# Design review: a minibinder for Drosophila ryncolin-1-like

This site on Drosophila ryncolin-1-like posed two linked chemical problems. Its strand edges offered backbone groups in need of hydrogen-bond partners, while the hydrophobic surfaces around them, bordered by charged residues, needed covering. All structures and outcomes here were predicted, and none rested on a binding measurement.

Target sequence: MDGSVDFYLFWDDFKKGFGNLDGEFFIGLDKLHFMTRDGDNELIIAMEDFEGNRRNAYYDRFSIGSEEEAYKLRTLGEYYGDAGDSLVRHLGEKFSTRDRNNAQWDGGNCAKERQGAWWYFNYCHDSNLMGRYNDNTRGKGINWYEFTGYETTLKRVEMKIRWKRVSRIVIHS

Starting binder sequence: NDDEITEEDLEKLKRIFADLPANGDFDDDDEGEEGEAIFFKYSNSKLSPKSRKLQKKLLRFLDSL

A model of the two together, with the target as the first chain:
């Protein structure tokens, strides 16, 4: 199993992207913002635990804001899938990294406390998919609460954008 | 800074998306008809040669903006 890319990185790394397509990677928040700016695309999250169970979460709209908006999770559409919805409470929250705290948590920096980078809210997350690989410490792993809770990290995750078919046959619009 | 995005840029993005395969999850080989762009991979799964080529095309386009 891999986990060779360290995702506990800085704001600028998440802004620009890191890793490579042949291995573990993140495309970059600026690119993600551009790809999703209209919000007329789906988000697909594929998850697998260490027992080989697979669950997916789908959202029929997805967008994030620009850097001026701290890459806020701007649009999150209707959920479907079998993983449960552990992203809805993150809607409207700003992205945070270990060196850029945008969450409203009096206890400190959620990204540092949860060893990741995410759209953290107060007291931090329902999901932490960029958390520590193979770490079952409560809330620090690769977590999706509705699937495996906070104390059982996931083995693999992929996040994808799927373009909706261009014409929804609302031709008279 | 907010970039000026032309309609031509958006159309080119749409064309690149249209060519992307509908990949199966992780190591699954499913080349359906829906285009999907992977933006985060916390996995050692390998992209098919076709998917890698098209994903690199997408990255080159995005880097040009």

The 65-residue binder laid a strand between target segments F25–I27 and V157–I161, while its two helices gathered around target F34 and M35. Each candidate was compared with the template, meaning the best design up to that point. Residues belong to the binder unless marked as the target's.

## 1. L13A, G32H and L58I

Relative to the starting template, L13A, G32H and L58I weakened the predicted association. In the first helix, L13 had touched target F34 and W163, but alanine reached only the former. In the second helix, I58 lost a marginal contact with target M35, while loop position 32 stayed unengaged. Reduced hydrophobic cover was a plausible cause.

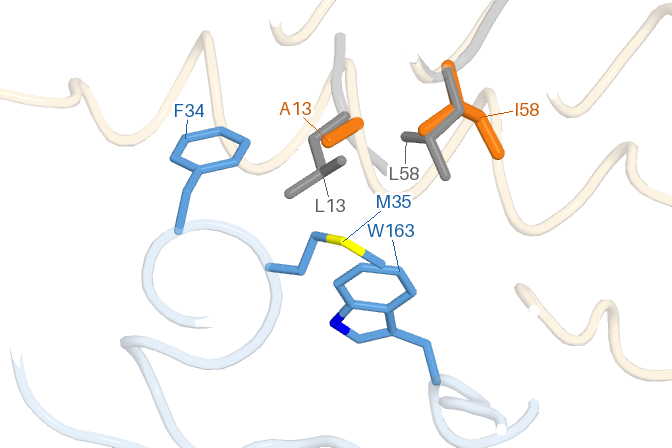
L13A and L58I, with old side chains in gray, new ones in orange, and target F34, M35 and W163 in blue. In every panel, a dashed line is a polar contact in that particular model; the discussion ignores those that don't recur across predictions.

## 2. G32H, A37I and F40L

Together, G32H, A37I and F40L neither helped nor hurt modelled binding, and the template stood. On the strand, I37 added side-chain contact with target M35 and I161. L40 stayed against target F7, F26, M130 and M159 but no longer reached target L129 or V157. Both kept their backbone pairing, and H32 found no partner. The gain and loss may have offset each other.

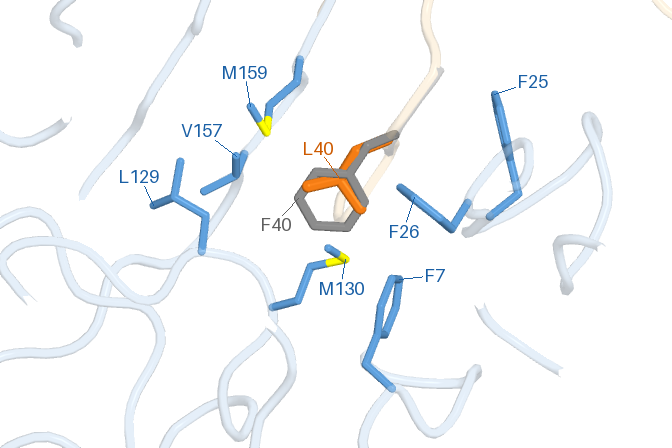
F40L among target F7, F26, L129, M130, V157 and M159.

## 3. S43A and L62V

With S43A and L62V, predicted binding went down sharply. Just past the strand, alanine rested against target R156 as serine had. In the second helix, V62 retained target K31 and F34 but fell short of target M35. Elsewhere, D27 lost its salt bridge to target R156. Valine's shorter reach and poorer fit in helices could have mattered, although neither mutation was tested alone.

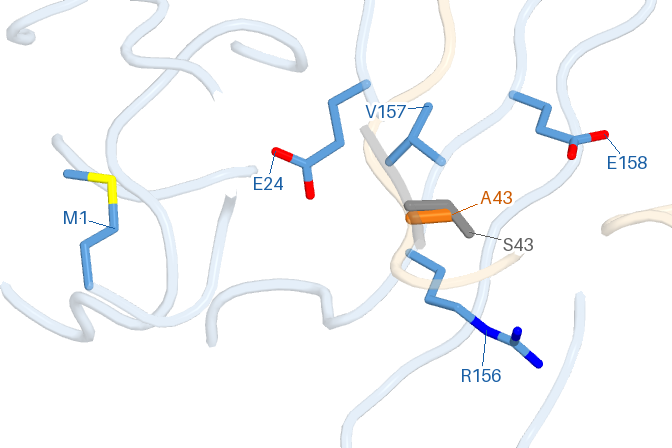
S43A beside target E24, R156 and E158.

## 4. G32H, F40L and Y42R

Compared with the template, G32H, F40L and Y42R strengthened the computed association, and all three were carried forward. At the strand's end, tyrosine had hydrogen-bonded to the backbone of target G131 and Y133. Arginine bonded to that of target L129 and G131, while still lying against target F7 and I142. L40 kept most of phenylalanine's contacts, and H32 remained free.

Candidate 2 had shared G32H and F40L without benefit, which suggested a role for R42, though A37I clouded that comparison. Arginine's long stem and hydrogen-bond donors plausibly suited a hydrophobic recess edged with backbone carbonyls.

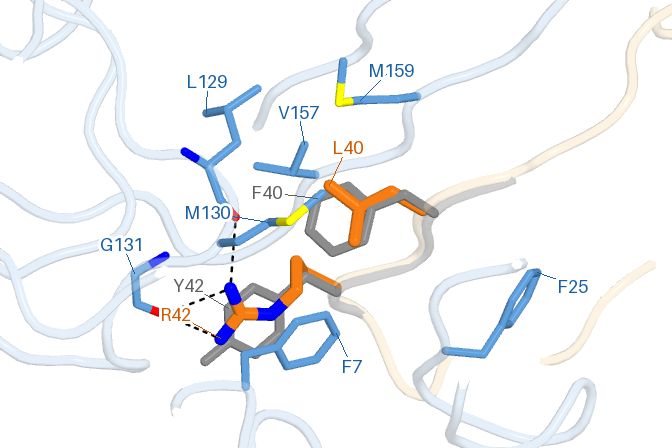
Y42R and F40L with target F7, L129, M130, G131 and V157.

## 5. I5V, F17Y and L58P

The combination of I5V, F17Y and L58P hurt predicted binding badly, and the binder shifted on the target. V5 kept target F34 but lost target R37. Position 17, in the first helix, left target M35 and W163 for target L21, F25 and I27. P58 made no lasting contact. Proline lacks the amide hydrogen a helix needs and may have distorted the second helix, but its effect was not isolated.

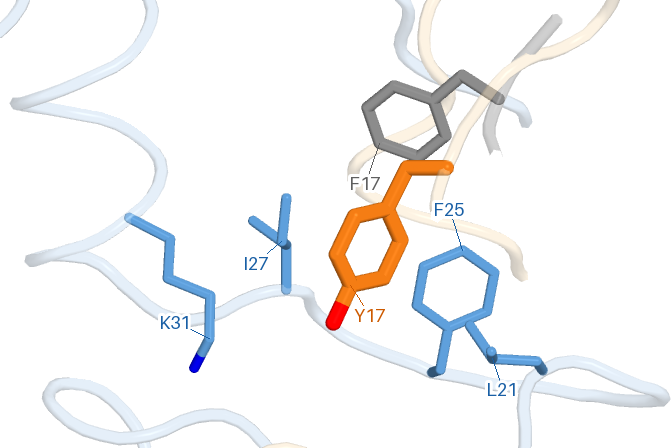
F17Y near target L21, F25, I27 and K31, with the old binder laid onto the new pose.

## 6. E11D and N44D

With E11D and N44D, expected binding stayed about level, and neither was kept. Position 11, in the first helix, engaged nothing before or after. In the loop following the strand, D44 gave up asparagine's hydrogen bonds to target M1, S4 and E24 and formed a salt bridge with target R156. Those losses and the nearby negative charge of target D2 may have cancelled the new attraction.

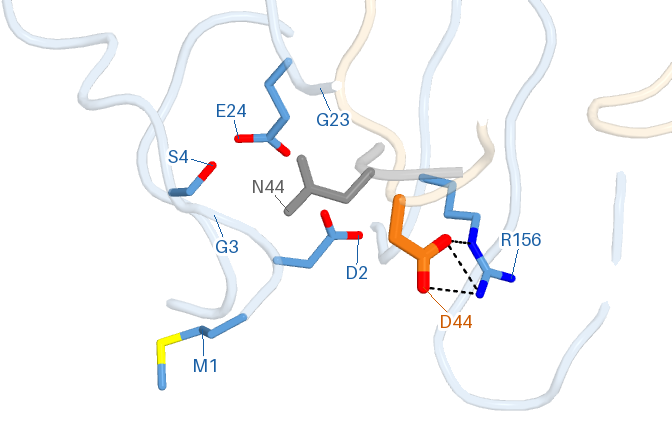
N44D among target M1, D2, S4, E24 and R156.

## 7. L10K and E34F

L10K and E34F did not appreciably alter the predicted association, so the template remained. In the first helix, K10 exchanged leucine's hydrophobic contact with target F34 for a salt bridge to target D38. The new loop phenylalanine lay along target R162, R165 and V166, where glutamate had only grazed target R165. The added contacts apparently did no more than replace what was lost.

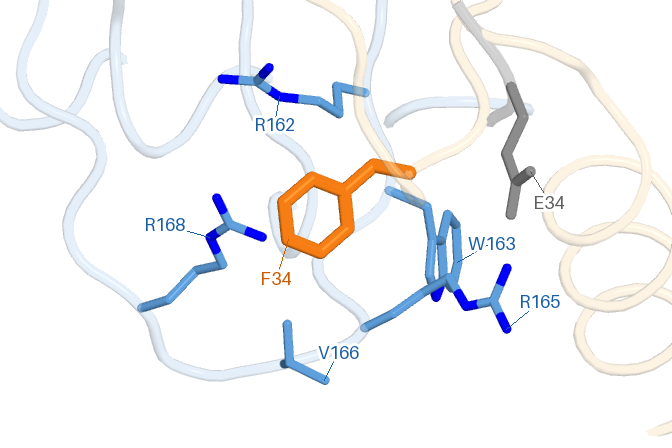
E34F near target R162, R165 and V166, with the old binder superimposed on the new pose.

## 8. I5G, A37I and N44D

When modelled, I5G, A37I and N44D neither helped nor hurt binding, and none was adopted. Glycine removed the N-terminal loop's isoleucine contacts with target F34 and R37, while L10 picked up target M35 and R37, perhaps compensating. I37 again reached target M35 and I161. D44 lost asparagine's hydrogen bonds and this time merely brushed target R156, so its earlier salt bridge looked unreliable.

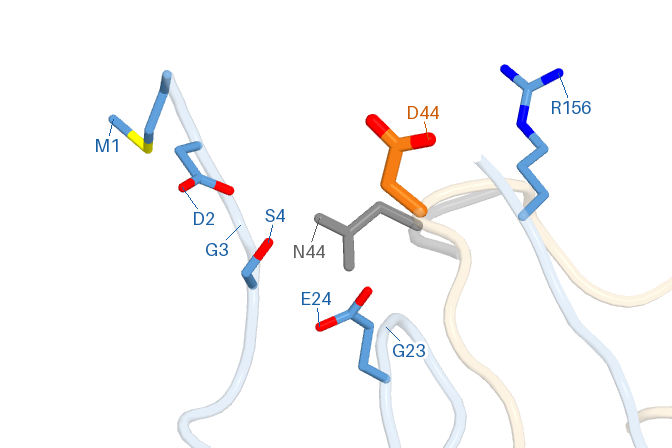
N44D with target M1, D2, E24 and R156.

## 9. E11Q and E36H

Predicted binding held roughly steady with E11Q and E36H, leaving the template unchanged. Q11 had no stable partner. On the strand, histidine preserved glutamate's packing against target I44, K160 and R162 but lost the salt bridges to the latter two. Those charge pairs therefore seemed to contribute little, as is common where water competes for them.

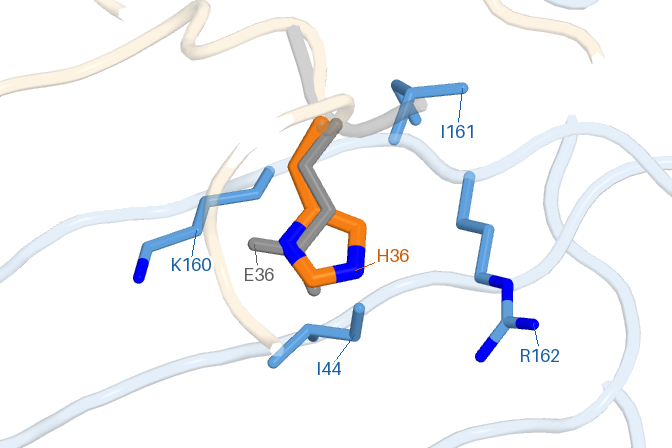
E36H beside target I44, K160 and R162.

## 10. E36F, I38V and L62Y

Relative to the template, E36F, I38V and L62Y weakened the modelled association. F36 kept its packing without the salt bridges, much as histidine had, and V38 still met target F25 and K160. Y62 hydrogen-bonded to the backbone of target K31 but lost target M35. Nearby, L59 left target I27, L65 left target F34, and D63 lost its salt bridge to target K31. The bulky ring may have unsettled the second helix, although the strand mutations could also have contributed.

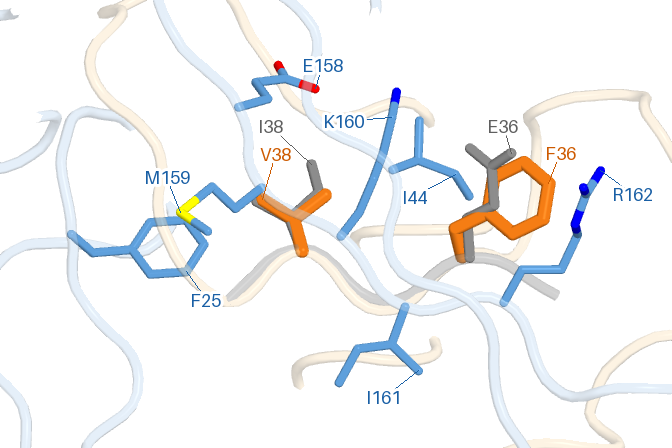
E36F and I38V with target F25, I44, K160 and R162.

## 11. A18R, K56E and L62Y

Evaluated together, A18R, K56E and L62Y hurt predicted binding. R18 found no partner from the first helix, and E56 only skimmed target L21, as lysine had. Here Y62 retained target K31, F34 and M35, so a missing methionine contact could not explain both tyrosine candidates. Both did lose the salt bridge from D63 to target K31, consistent with tyrosine disturbing its neighbours.

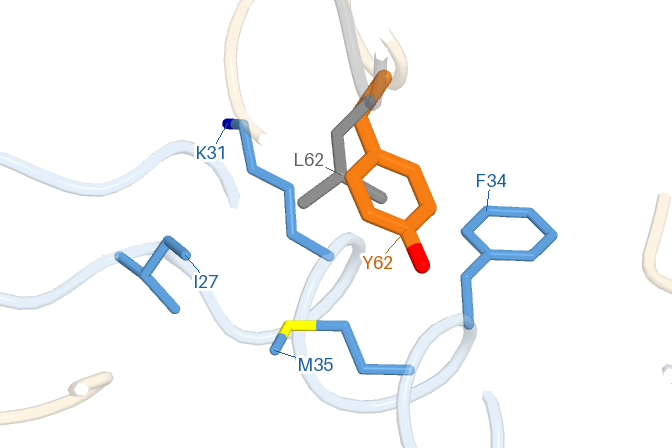
L62Y against target I27, K31, F34 and M35.

## 12. I5G, F39L and K41Y

With I5G, F39L and K41Y, computed binding went up, and this candidate became the template. In mid-strand, L39 no longer reached target L43 or F62, but kept its backbone pairing and its contacts with target I27, L32, M159, K160 and I161. Y41 gave up lysine's hydrogen bond to target G23 and lay against target F25 and E158. G5 shed its contacts while L10 again reached target M35 and R37.

Leucine may have fitted more easily, or the tyrosine ring may have covered the target strands better. The effects could not be separated.

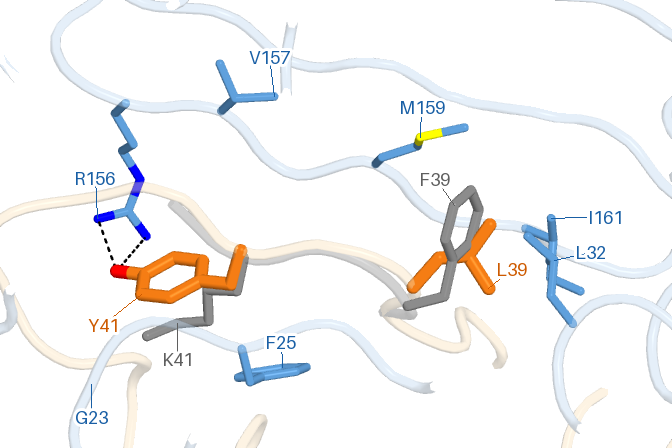
F39L and K41Y with target G23, F25, L32, M159 and I161.

## 13. Y41K and L62R

Against the new template, Y41K and L62R weakened the predicted association. The restored lysine regained its hydrogen bond to target G23 and still touched target F25 and E158. R62 kept only target F34, losing target K31 and M35. A positive charge seemed ill suited to a hydrophobic patch beside a lysine, though removing Y41 may also have carried a cost.

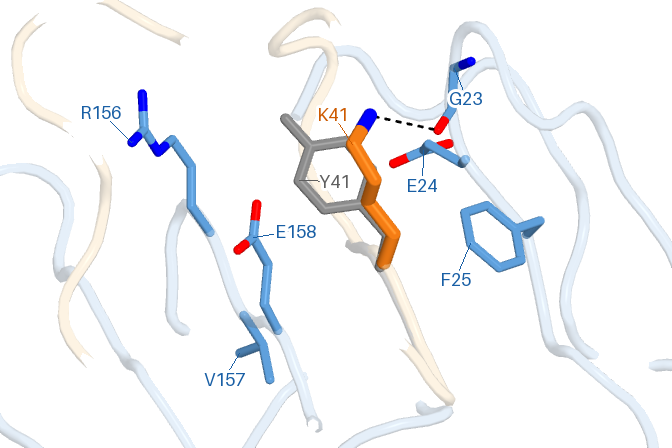
Y41K beside target G23, F25 and E158.

## 14. K14R and N44W

The pair K14R and N44W hurt modelled binding. In the first helix, arginine stayed against target W163 but lacked lysine's salt bridge to target D38. W44 settled against target D2 and K155, which asparagine had only grazed. Meanwhile T6 and D9 lost target F34, and L10 lost target M35. Loosening around the first helix may have outweighed anything tryptophan gained among charged neighbours.

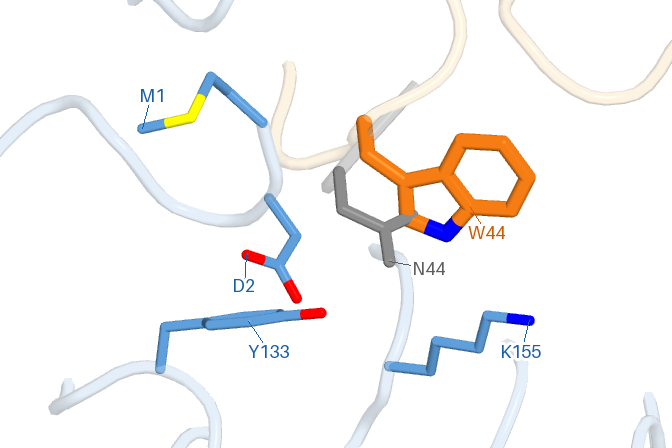
N44W near target D2, Y133 and K155.

## 15. D2V and F17S

Predicted binding rose with D2V and F17S, and both entered the template. Near the N-terminus, aspartate had made no lasting contact, whereas valine nestled against target D30, K31 and F34. S17 still touched target W163 despite its smaller size. G5 gained a backbone hydrogen bond to target R37, and K14 reached target V166. Replacing an acid with a hydrophobic group may have let the terminus approach target D30, but neither mutation could be credited alone.

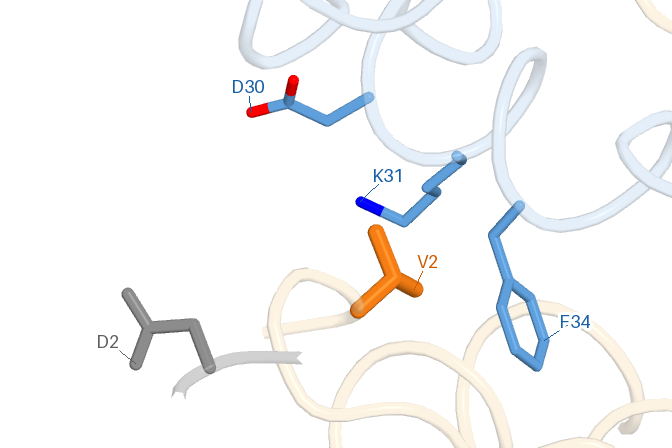
D2V with target D30, K31 and F34, the old binder overlaid on the new pose.

## 16. L13R, R42L and S43T

Relative to the template, L13R, R42L and S43T greatly weakened the computed association. The binder could not be placed reliably, so no new contacts were available to explain the drop. Previously L13 had touched target M35, R42 had bonded to the backbone of target L129 and G131, and S43 had met target E24 and R156. A charge at a hydrophobic position, lost hydrogen-bond donors and added branching in the loop were all possible causes.

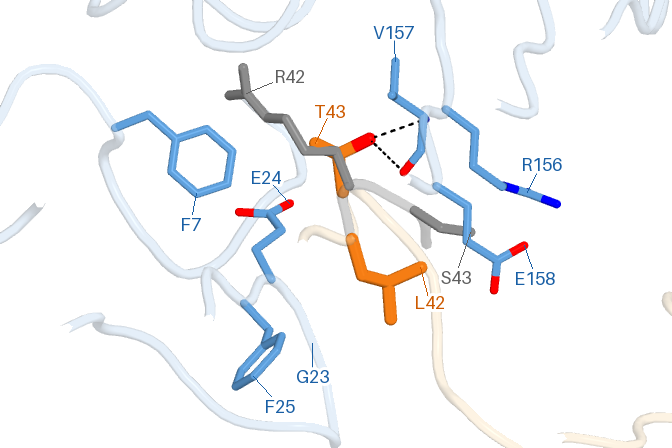
R42L and S43T with target F7, E24, R156 and V157.

## 17. G5D, L40G and D63Y

Taken together, G5D, L40G and D63Y hurt expected binding. G40 preserved backbone pairing with target M159 but vacated the pocket formed by target F7, F26, L129, M130 and M159. D5 lost the backbone bond to target R37, and V2 came away from the target helix. Y63 touched target K31 without a salt bridge. The empty pocket was a likely cost, though any of these losses could have contributed.

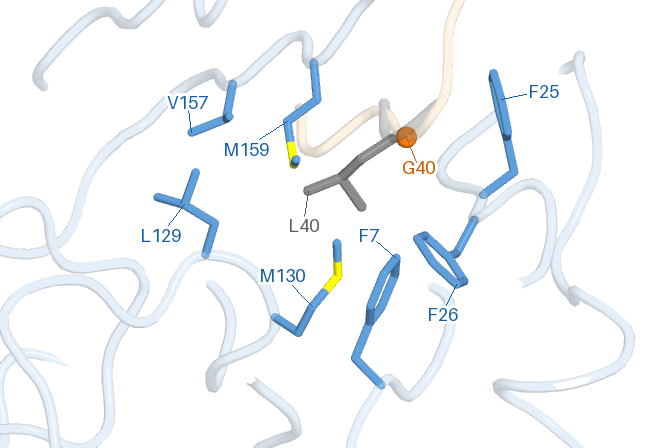
L40G among target F7, F26, L129, M130 and M159.

## 18. E31Y, E34Y and S43K

With E31Y, E34Y and S43K, predicted binding stayed about the same, and none was retained. In the loop before the strand, the glutamates' salt bridges to target R168 and R162 disappeared. Y31 instead hydrogen-bonded to target R165, and Y34 lay along target R162 and K164. K43 traded a backbone bond to target E24 for a salt bridge to target E158. These exchanges appeared roughly even.

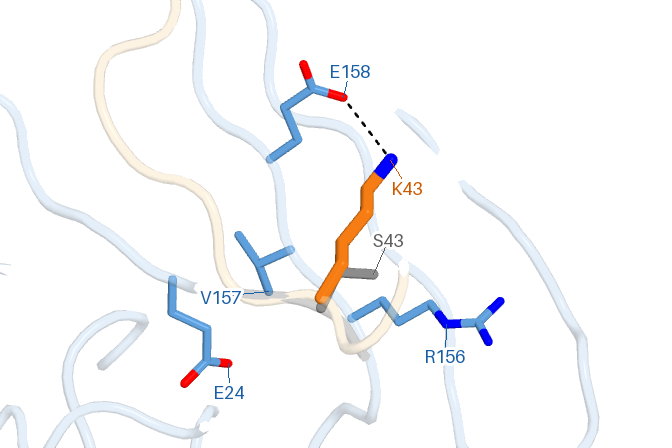
S43K beside target E24, R156 and E158.

## 19. L47V and K56I

L47V and K56I left the modelled association essentially unaltered, and the template stood. Loop residue V47 still touched target F25, and I56 in the second helix met target L21 as lysine had. Both positions seemed to tolerate a change of shape while some hydrocarbon contact remained.

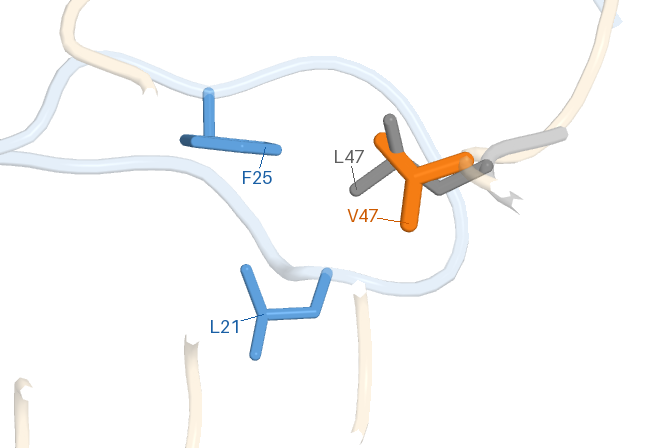
L47V near target L21 and F25.

## The final design

Candidate 15 was the best overall, with a confidently modelled interface and far better predicted binding than the start. It carried D2V, I5G, F17S, G32H, F39L, F40L, K41Y and Y42R.

Final binder sequence: NVDEGTEEDLEKLKRISADLPANGDFDDDDEHEEGEAILLYRSNSKLSPKSRKLQKKLLRFLDSL

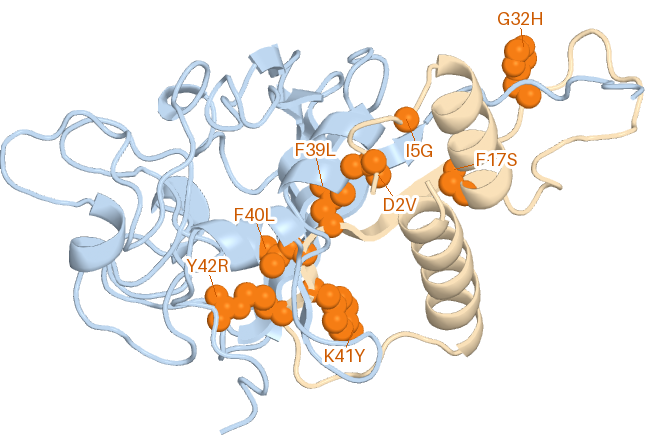
The whole final complex, with the target pale blue, the binder pale orange, and side chains that differ from the start as orange spheres.

## What this target wanted from a binder

The predictions favored a strand at positions 35–42, paired with the backbone of target F25, I27, V157, M159, I161 and W163. Because mutations always came in groups, the preferences at individual positions remained inferences. Leucine sufficed in the hydrophobic pockets at 39 and 40. The favored designs also had tyrosine at 41, over target F25, and arginine at 42, donating hydrogen bonds to the backbone of target L129 and G131.

Around target K31, F34 and M35, the predictions favored moderately sized aliphatic residues: valine at 2 and leucine at 13 and 62. Salt bridges from K14 to target D38 and from D63 to target K31 flanked this patch. Every candidate that replaced L13 or L62 had weaker predicted binding, as did those with glycine at 40, proline at 58, or arginine at 14 alongside tryptophan at 44, making these the first changes to avoid. The substitutions tried at 11, 31, 34, 37 and 47 made little net difference, so the predictions favored preserving strand pairing and hydrophobic fit over adding contacts around the rim.